# Fitting a minibinder to a surface of mixed chemistry

Nonpolar side chains gain from being buried, while charged and polar groups pay for losing water unless they find new partners. A binder must handle both at this site on a dinitrogenase iron-molybdenum cofactor biosynthesis domain-containing protein from Clostridia, where helices and loops place the two kinds side by side.

The target sequence is: MLIAVTSTGNALDSFIDERFGRCKYFIIINPQTKEYEAIENEYSNSAHGTGVQVAQFIVDKGVSAIITGYVGPNAISILNEAGIEIYSANSISVKEALENYFQGKLHKVSSPIKPHKNQ

The starting minibinder has 93 residues: SSPAEGVTAIFVVGGKRYEIPMLGLSPEQLDFIAELAKEAFDNPEASPEIVAPNERSRRFIELVLIGLYLAARGEDPDSDAAFEEDKRERRGQ

Predicted starting complex, target first:
């Protein structure tokens, strides 16, 4: 089981980066072994569809869940189609977000609204 | 395994055929695909063909291509502008 977290830095003490597509780092962690990888977000300067591109990147990493701040409706659709659960957190560290995730304290982001709202 | 595995998107744009494996794409490759999608979807005769091992993988890549297409048209609900407007609306109640 792997969990992805969007992060302002490359360590578990870093804060959650609230931007899904333009976050600074992805933390990919196996919570059983506590091993993690910090990956600099190469998609942050994409010209088109940064959130869609990051969603595909996250899916390719084979995670079961992602913890992030805000995710747009197209990214939500892609992640849901791949069976990835989405949880919302901000203003706390990656470590705190992971603790809250396992305690069932994080808000789960639901399926996207049809594209009649702000697109 | 990724639902992008084994999926190829095929674009015919400007008389040239592009066969693109969809797994492990870089930002530069995805930006290029977004431009191909824009050209293809704006021309009803040129809808991209998706060769996939199963319906779920095909559906997944369709969502990706549609999202990239909308972004390339400036209709991206996931854009930074949409994010900042939504954030401001929630705060500025």
């Amino acid at each position: 089981m792997l969990i992805a977290v969007t992060s302002t830095g490359n360590a578990l003490d870093s804060f959650i980066d609230e931007r899904f597509g333009r976050c600074k780092y992805f933390i990919i962690i196996n919570p059983q072994t506590k091993e993690y990888e910090a990956i600099e977000n190469e998609y942050s300067n994409s010209a088109h569809g940064t959130g869609v591109q990051v969603a595909q990147f996250i899916v390719d990493k084979g995670v079961s869940a992602i913890i992030t701040g805000y995710v747009g409706p197209n990214a939500i659709s892609i992640l849901n189609e791949a069976g990835i659960e989405i949880y919302s957190a901000n203003s706390i560290s990656v470590k705190e977000a992971l603790e809250n995730y396992f305690q069932g304290k994080l808000h789960k982001v639901s399926s996207p609204i049809k594209p009649h709202k702000n697109q | 395994s990724s639902p992008a595995e084994g999926v190829t998107a095929i674009f015919v744009v400007g008389g040239k055929r592009y066969e693109i494996p969809m797994l492990g794409l870089s930002p530069e490759q995805l930006d290029f695909i977004a431009e191909l999608a824009k050209e293809a979807f704006d021309n009803p005769e040129a809808s991209p063909e998706i060769v996939a091992p199963n319906e779920r993988s095909r559906r997944f890549i369709e969502l990706v291509l549609i999202g990239l297409y909308l972004a390339a048209r400036g209709e991206d609900p996931d854009s930074d502008a949409a994010f900042e407007e939504d954030k401001r609306e929630r705060r500025g109640q």

All structures here, and all verdicts on whether a mutation strengthens, weakens or maintains binding, come from computation rather than measurement. Each variant mutates the baseline, meaning the best binder so far.

## The first helix and the binder's loops

What happens when S to W at position 26 accompanies D to Y at position 31?

The predicted loss is large. In the baseline, binder S26 only grazes target Y43, while D31, in the binder's first helix, hydrogen bonds to target Q53 and the backbone of A47 and H48. The variant cannot be placed reliably on the target. Crowding by the new rings is plausible, but neither can be blamed alone.

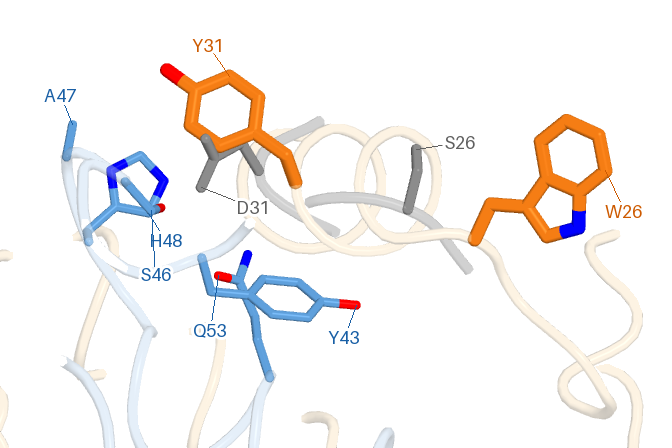
S to W at position 26 and D to Y at position 31 near target Y43, H48 and Q53, with old side chains gray, new ones orange and target residues blue. These views use one predicted model apiece and draw its polar contacts as dashes; the discussion ignores those that don't recur across predictions.

How does D to L at position 78 affect the binder?

Predicted binding is weaker. Binder D78, in a loop, rests against target G72 and N74 and hydrogen bonds to the backbone of N74 and A75. Leucine's side chain cannot make those bonds and finds no lasting contact, and neighboring binder P77 loses target P73. The aspartate probably anchors this loop.

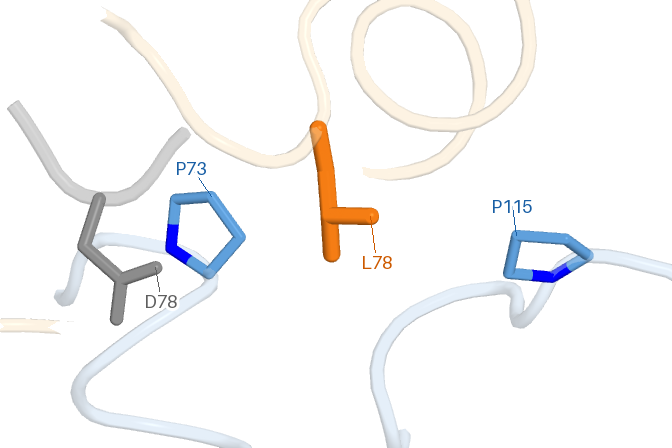
D to L at position 78 with target P73 and P115, the old binder superimposed on the new pose.

What follows from L to P at position 30 with E to D at position 35?

The pair is predicted to be very harmful. Binder L30 lies against target Q53, and binder E35 hydrogen bonds to target H48, but the variant yields no trustworthy complex. Proline may disrupt the first helix, and the shorter aspartate may fall short of the histidine, though their effects are not separated.

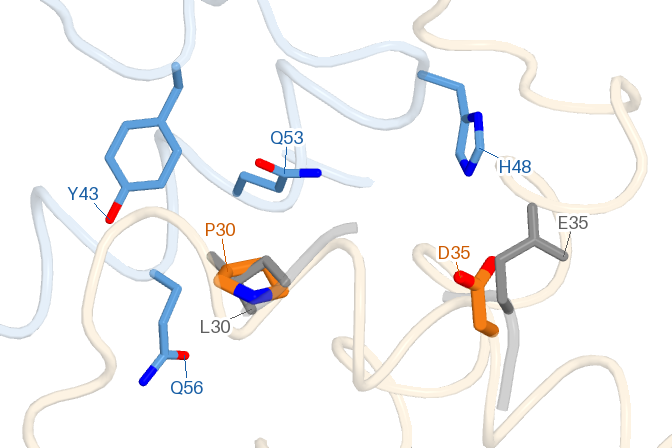
L to P at position 30 and E to D at position 35, with target Y43, H48, Q53 and Q56.

What does L to F at position 30 do?

It brings a large predicted gain and becomes the baseline. Where leucine meets only target Q53, phenylalanine reaches Y43, Q53 and Q56. Although binder V64 loses contact with target Q56, the broad ring seems to cover this patch of tyrosine and glutamines more fully.

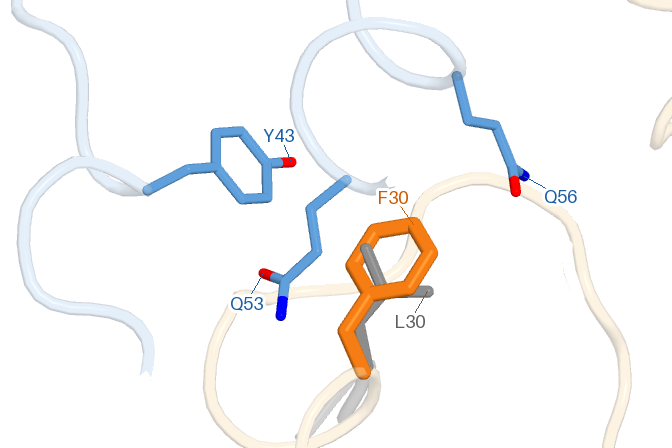
L to F at position 30 beside target Y43, Q53 and Q56.

## Around target Q56 and D60, and along the later helices

How does the binder fare with A to S at position 4 and E to R at position 89?

Predicted binding is stronger, and both mutations are carried forward. Binder A4 only brushes target Q56 and D60, whereas the serine hydrogen bonds to D60. Position 89, in the third helix, has no stable target contact before or after, but nearby binder E84 and K87 gain salt bridges to target R19 and E18, the latter also seen in the starting design. Either mutation could be responsible.

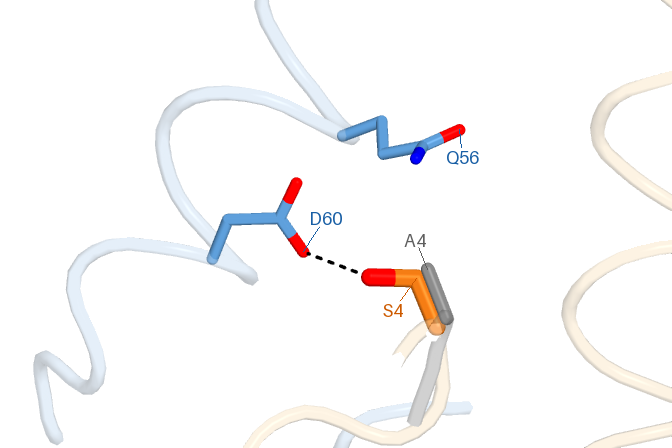
A to S at position 4 beside target Q56 and D60.

What comes of L to F at position 23 together with D to Y at position 86?

Predicted binding is about the same, so the baseline stays. Binder position 23 still touches target D60, and position 86 still touches target Y70. Binder A82 also reaches that tyrosine, and the salt bridge to target E18 passes from binder K87 to R90. The new rings apparently add little to existing contacts.

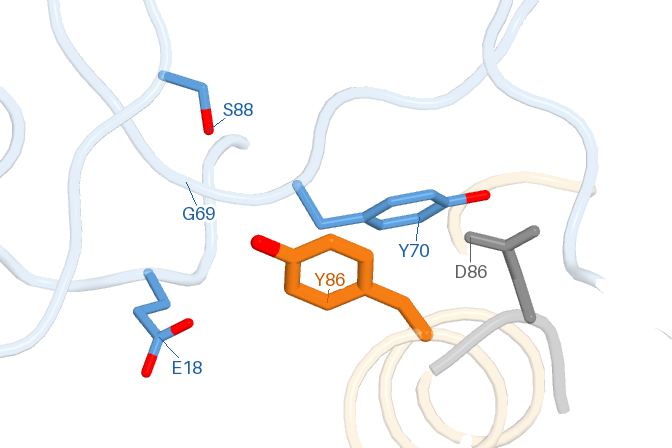
D to Y at position 86 with target E18, G69, Y70 and S88.

What if S to A at position 4 is combined with F to L at position 30?

A large predicted loss follows. These reversions remove binder S4's hydrogen bond to target D60 and the contact between position 30 and target Q56, although leucine still meets Y43 and Q53. Binder L23 also loses target D60. The earlier single mutation at position 30 suggests that removing the ring explains much of the loss.

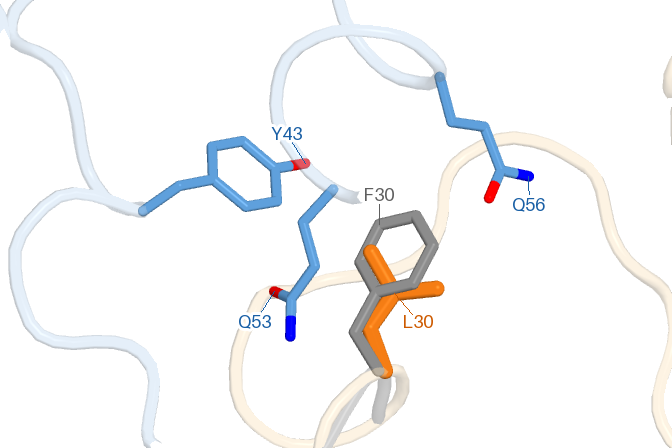
F to L at position 30 beside target Y43, Q53 and Q56.

How does L to R at position 70 turn out?

It is predicted to be harmless, but is not adopted. On the second helix, leucine scarcely reaches target N74, while arginine hydrogen bonds to it. Other contacts shift both ways: binder P77 and D78 gain hydrogen bonds, and binder E35 and A72 lose packing against target H48. These changes may cancel.

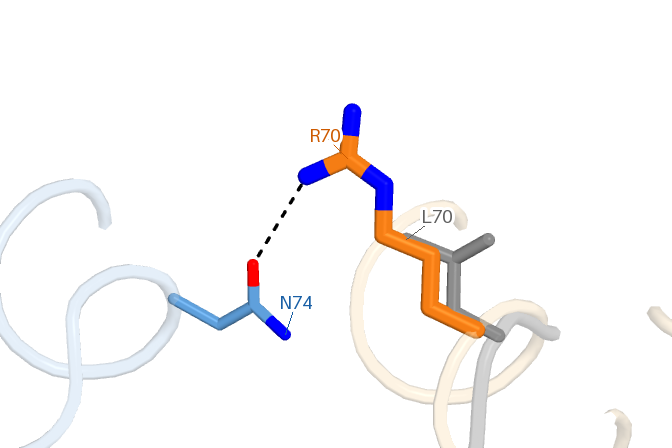
L to R at position 70 beside target N74.

What is the effect of S to N at position 2 with M to L at position 22?

Predicted binding is much weaker. Binder N2 keeps a hydrogen bond to target D60 but lacks serine's packing, and position 22 loses its backbone hydrogen bond to target Q56. Binder S4 switches from target D60 to Q56, and binder L23 also leaves D60. The two loops seem sensitive to side-chain shape, though either mutation could cause the rearrangement.

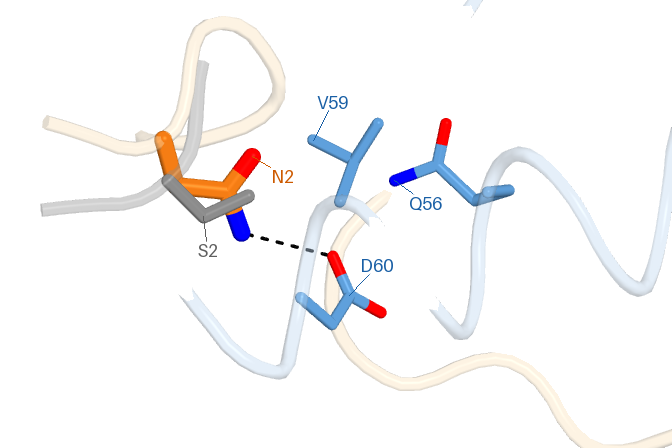
S to N at position 2 near target Q56, V59 and D60.

Where does L to K at position 63 leave the design?

The prediction is essentially unchanged, as is the baseline. Binder L63, on the second helix, lies against target I78 and E81. Lysine keeps the E81 contact and trades I78 for a hydrogen bond to target S77. Its long carbon chain and polar tip may suit this mixed patch about as well.

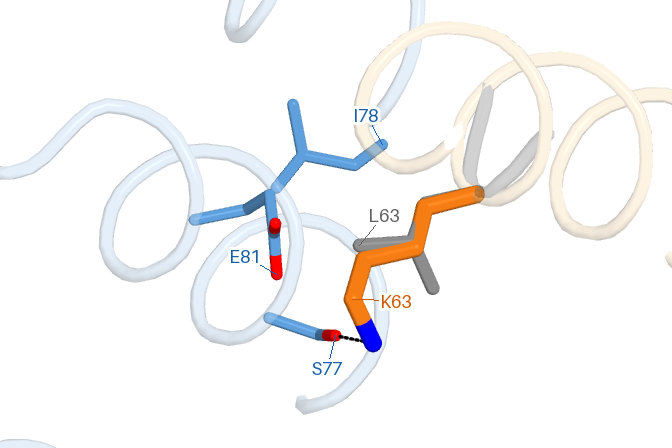
L to K at position 63 with target S77, I78 and E81.

## The target's H48 loop and the patch around E18

What results from A to S at position 34 plus R to D at position 90?

There is no clear predicted gain or loss, and neither is kept. Binder A34 touches target H48 and binder R90 skims target Y70, while their replacements hold no consistent contact. Binder D31 also loses its bond to the backbone of target A47. These contacts appear dispensable.

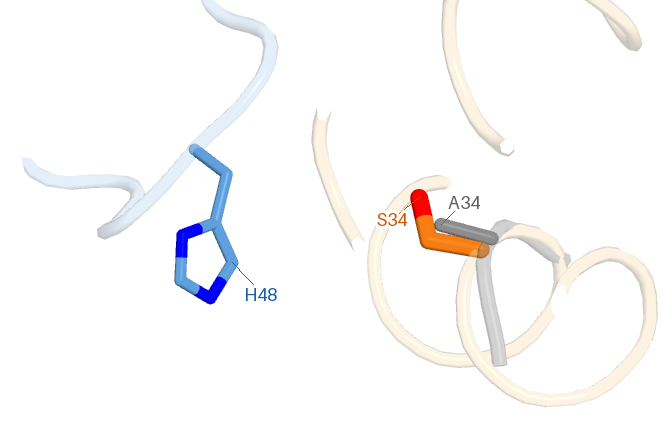
A to S at position 34 beside target H48.

How do D to R at position 76 and F to W at position 83 act together?

They produce a large predicted loss. Binder D76 hardly meets the target, whereas arginine contacts target P73 and hydrogen bonds to N74. On the third helix, however, binder F83 sits against target E18, R19 and Y70, and tryptophan keeps none of these contacts. Distant binder G24 also loses its bond to target D60. The larger ring may fit poorly, but the arginine could also be shifting the binder.

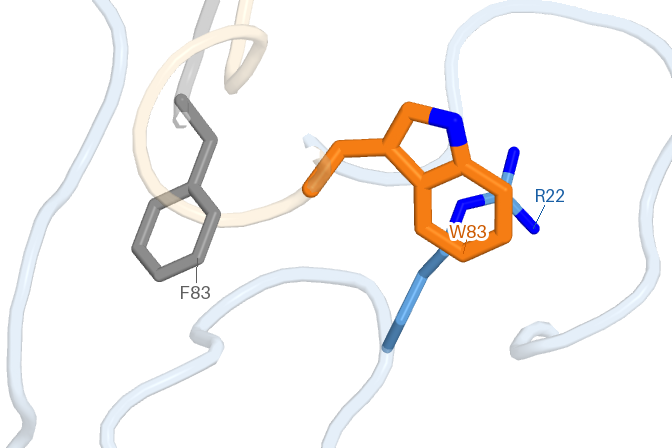
F to W at position 83 with target R22, the old binder superimposed on the new pose.

What happens with K to L at position 87?

Predicted binding holds steady, and the baseline remains. Leucine gives up lysine's salt bridge to target E18, and binder E84 loses its bridge to target R19. Binder R91 now pairs with target E18, which may compensate.

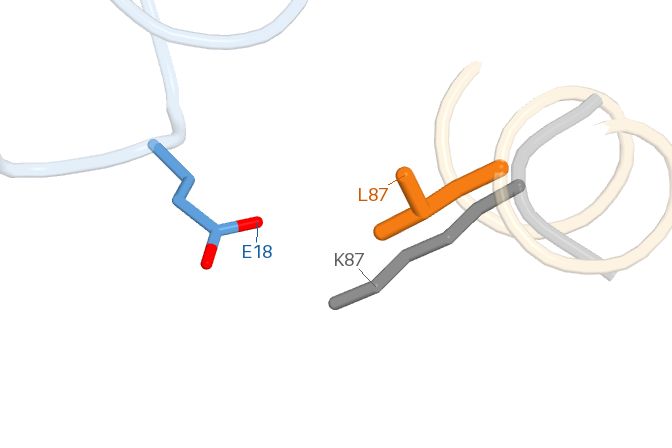
K to L at position 87 beside target E18.

How does the binder respond to A to T at position 34?

The mutation is predicted to be neutral and is not retained. Like serine, threonine loses alanine's contact with target H48, and binder D31 loses contacts with target S46 and A47. This again suggests that the alanine's packing contributes little.

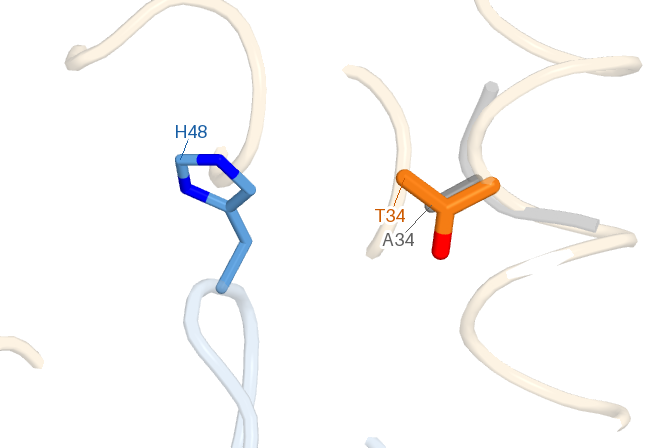
A to T at position 34 beside target H48.

## The binder's first helix and the loop leading into it

What do G to S at position 24 and K to R at position 87 change?

Predicted binding stays about level, leaving the baseline in place. Binder position 24 bonds to target D60 through its backbone, which serine can do as well as glycine here. Binder R87 keeps a positive charge but only grazes target E18, further evidence that lysine's salt bridge is optional.

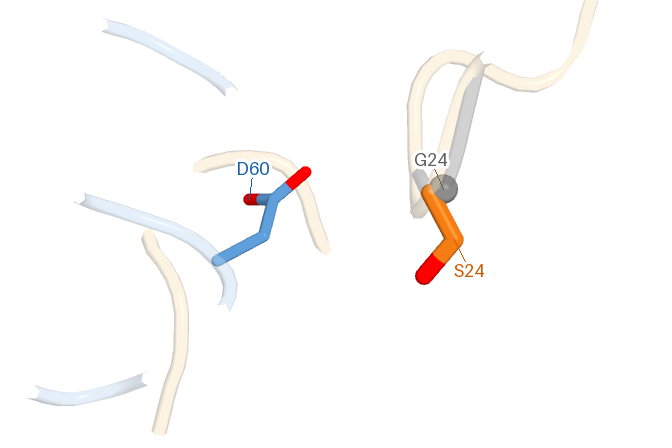
G to S at position 24 beside target D60.

What is the outcome of L to Y at position 25 with D to F at position 31?

This variant is predicted to bind far more weakly. Binder position 25 keeps its backbone bond to target Y43. Binder F31 leans on target H48 but loses aspartate's hydrogen bonds to A47, H48 and Q53, while binder L23 and G24 lose target D60. A bulky ring may displace this stretch of the binder, though neither mutation is tested alone.

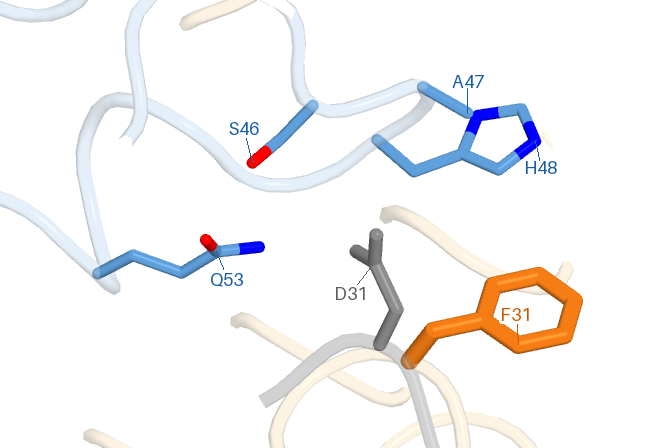
D to F at position 31 with target S46, A47, H48 and Q53.

What about D to Q at position 31?

It is predicted to be harmless, and the baseline keeps aspartate. Glutamine only brushes target S46, giving up aspartate's hydrogen bonds, and binder A34 and E35 lose target H48. The contacts do not explain this tolerance. It does suggest that lost hydrogen bonds alone cannot account for the two variants with rings here, where bulk or the accompanying mutations are likelier causes.

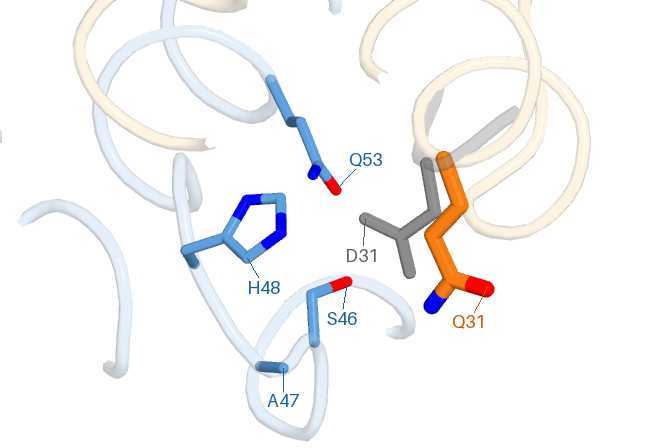
D to Q at position 31 with target S46, A47, H48 and Q53.

How does L to S at position 25 compare with the baseline?

Predicted binding is similar, and the mutation is not kept. The backbone hydrogen bond to target Y43 survives, as it does with tyrosine, so it seems to depend little on the side chain. Binder E84 loses its salt bridge to target R19 at no evident cost.

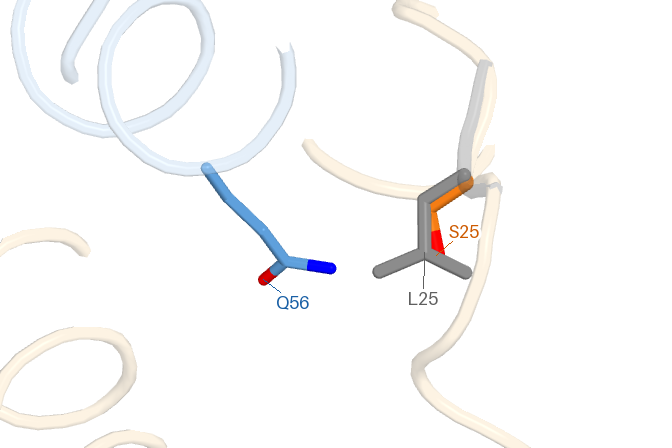
L to S at position 25 with target Q56.

## The whole interface

The best design carries A to S at position 4, L to F at position 30 and E to R at position 89. Its complex is modelled with confidence, and its predicted binding is much stronger than that of the starting design.

Its sequence is: SSPSEGVTAIFVVGGKRYEIPMLGLSPEQFDFIAELAKEAFDNPEASPEIVAPNERSRRFIELVLIGLYLAARGEDPDSDAAFEEDKRRRRGQ

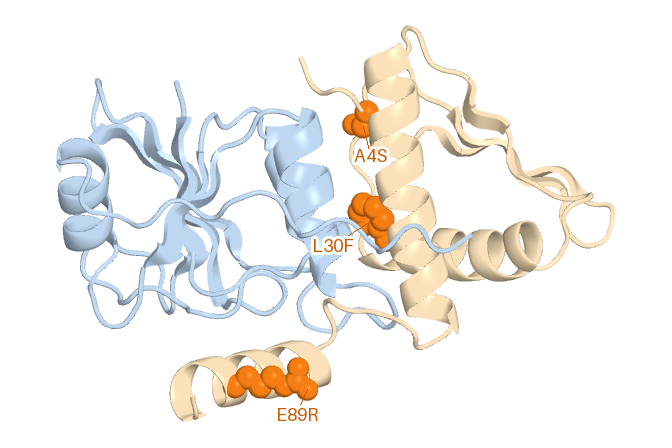
The final complex, with the target pale blue, the binder pale orange and side chains that differ from the start as orange spheres.

The predictions most clearly favor phenylalanine at binder position 30, spread across target Y43, Q53 and Q56. They also favor aspartate over leucine at position 78, where it bonds to the backbone of target N74 and A75. Paired mutations give less direct support for serines at positions 2 and 4 beside target D60, methionine at 22, and phenylalanine at 83 against target E18, R19 and Y70. Binder F60, V64 and L68 cover the nonpolar patch of target V52, V59 and I78 in the model, although no variant tests them.

Binder positions 24, 25, 34, 63, 70 and 87 each accept a substitution with little predicted effect, and a new hydrogen bond does not by itself promise a gain. The predictions argue against stripping the polar side chain from position 78 and, with the caution due to paired mutations, against proline at 30, aromatic rings at 31 and tryptophan at 83.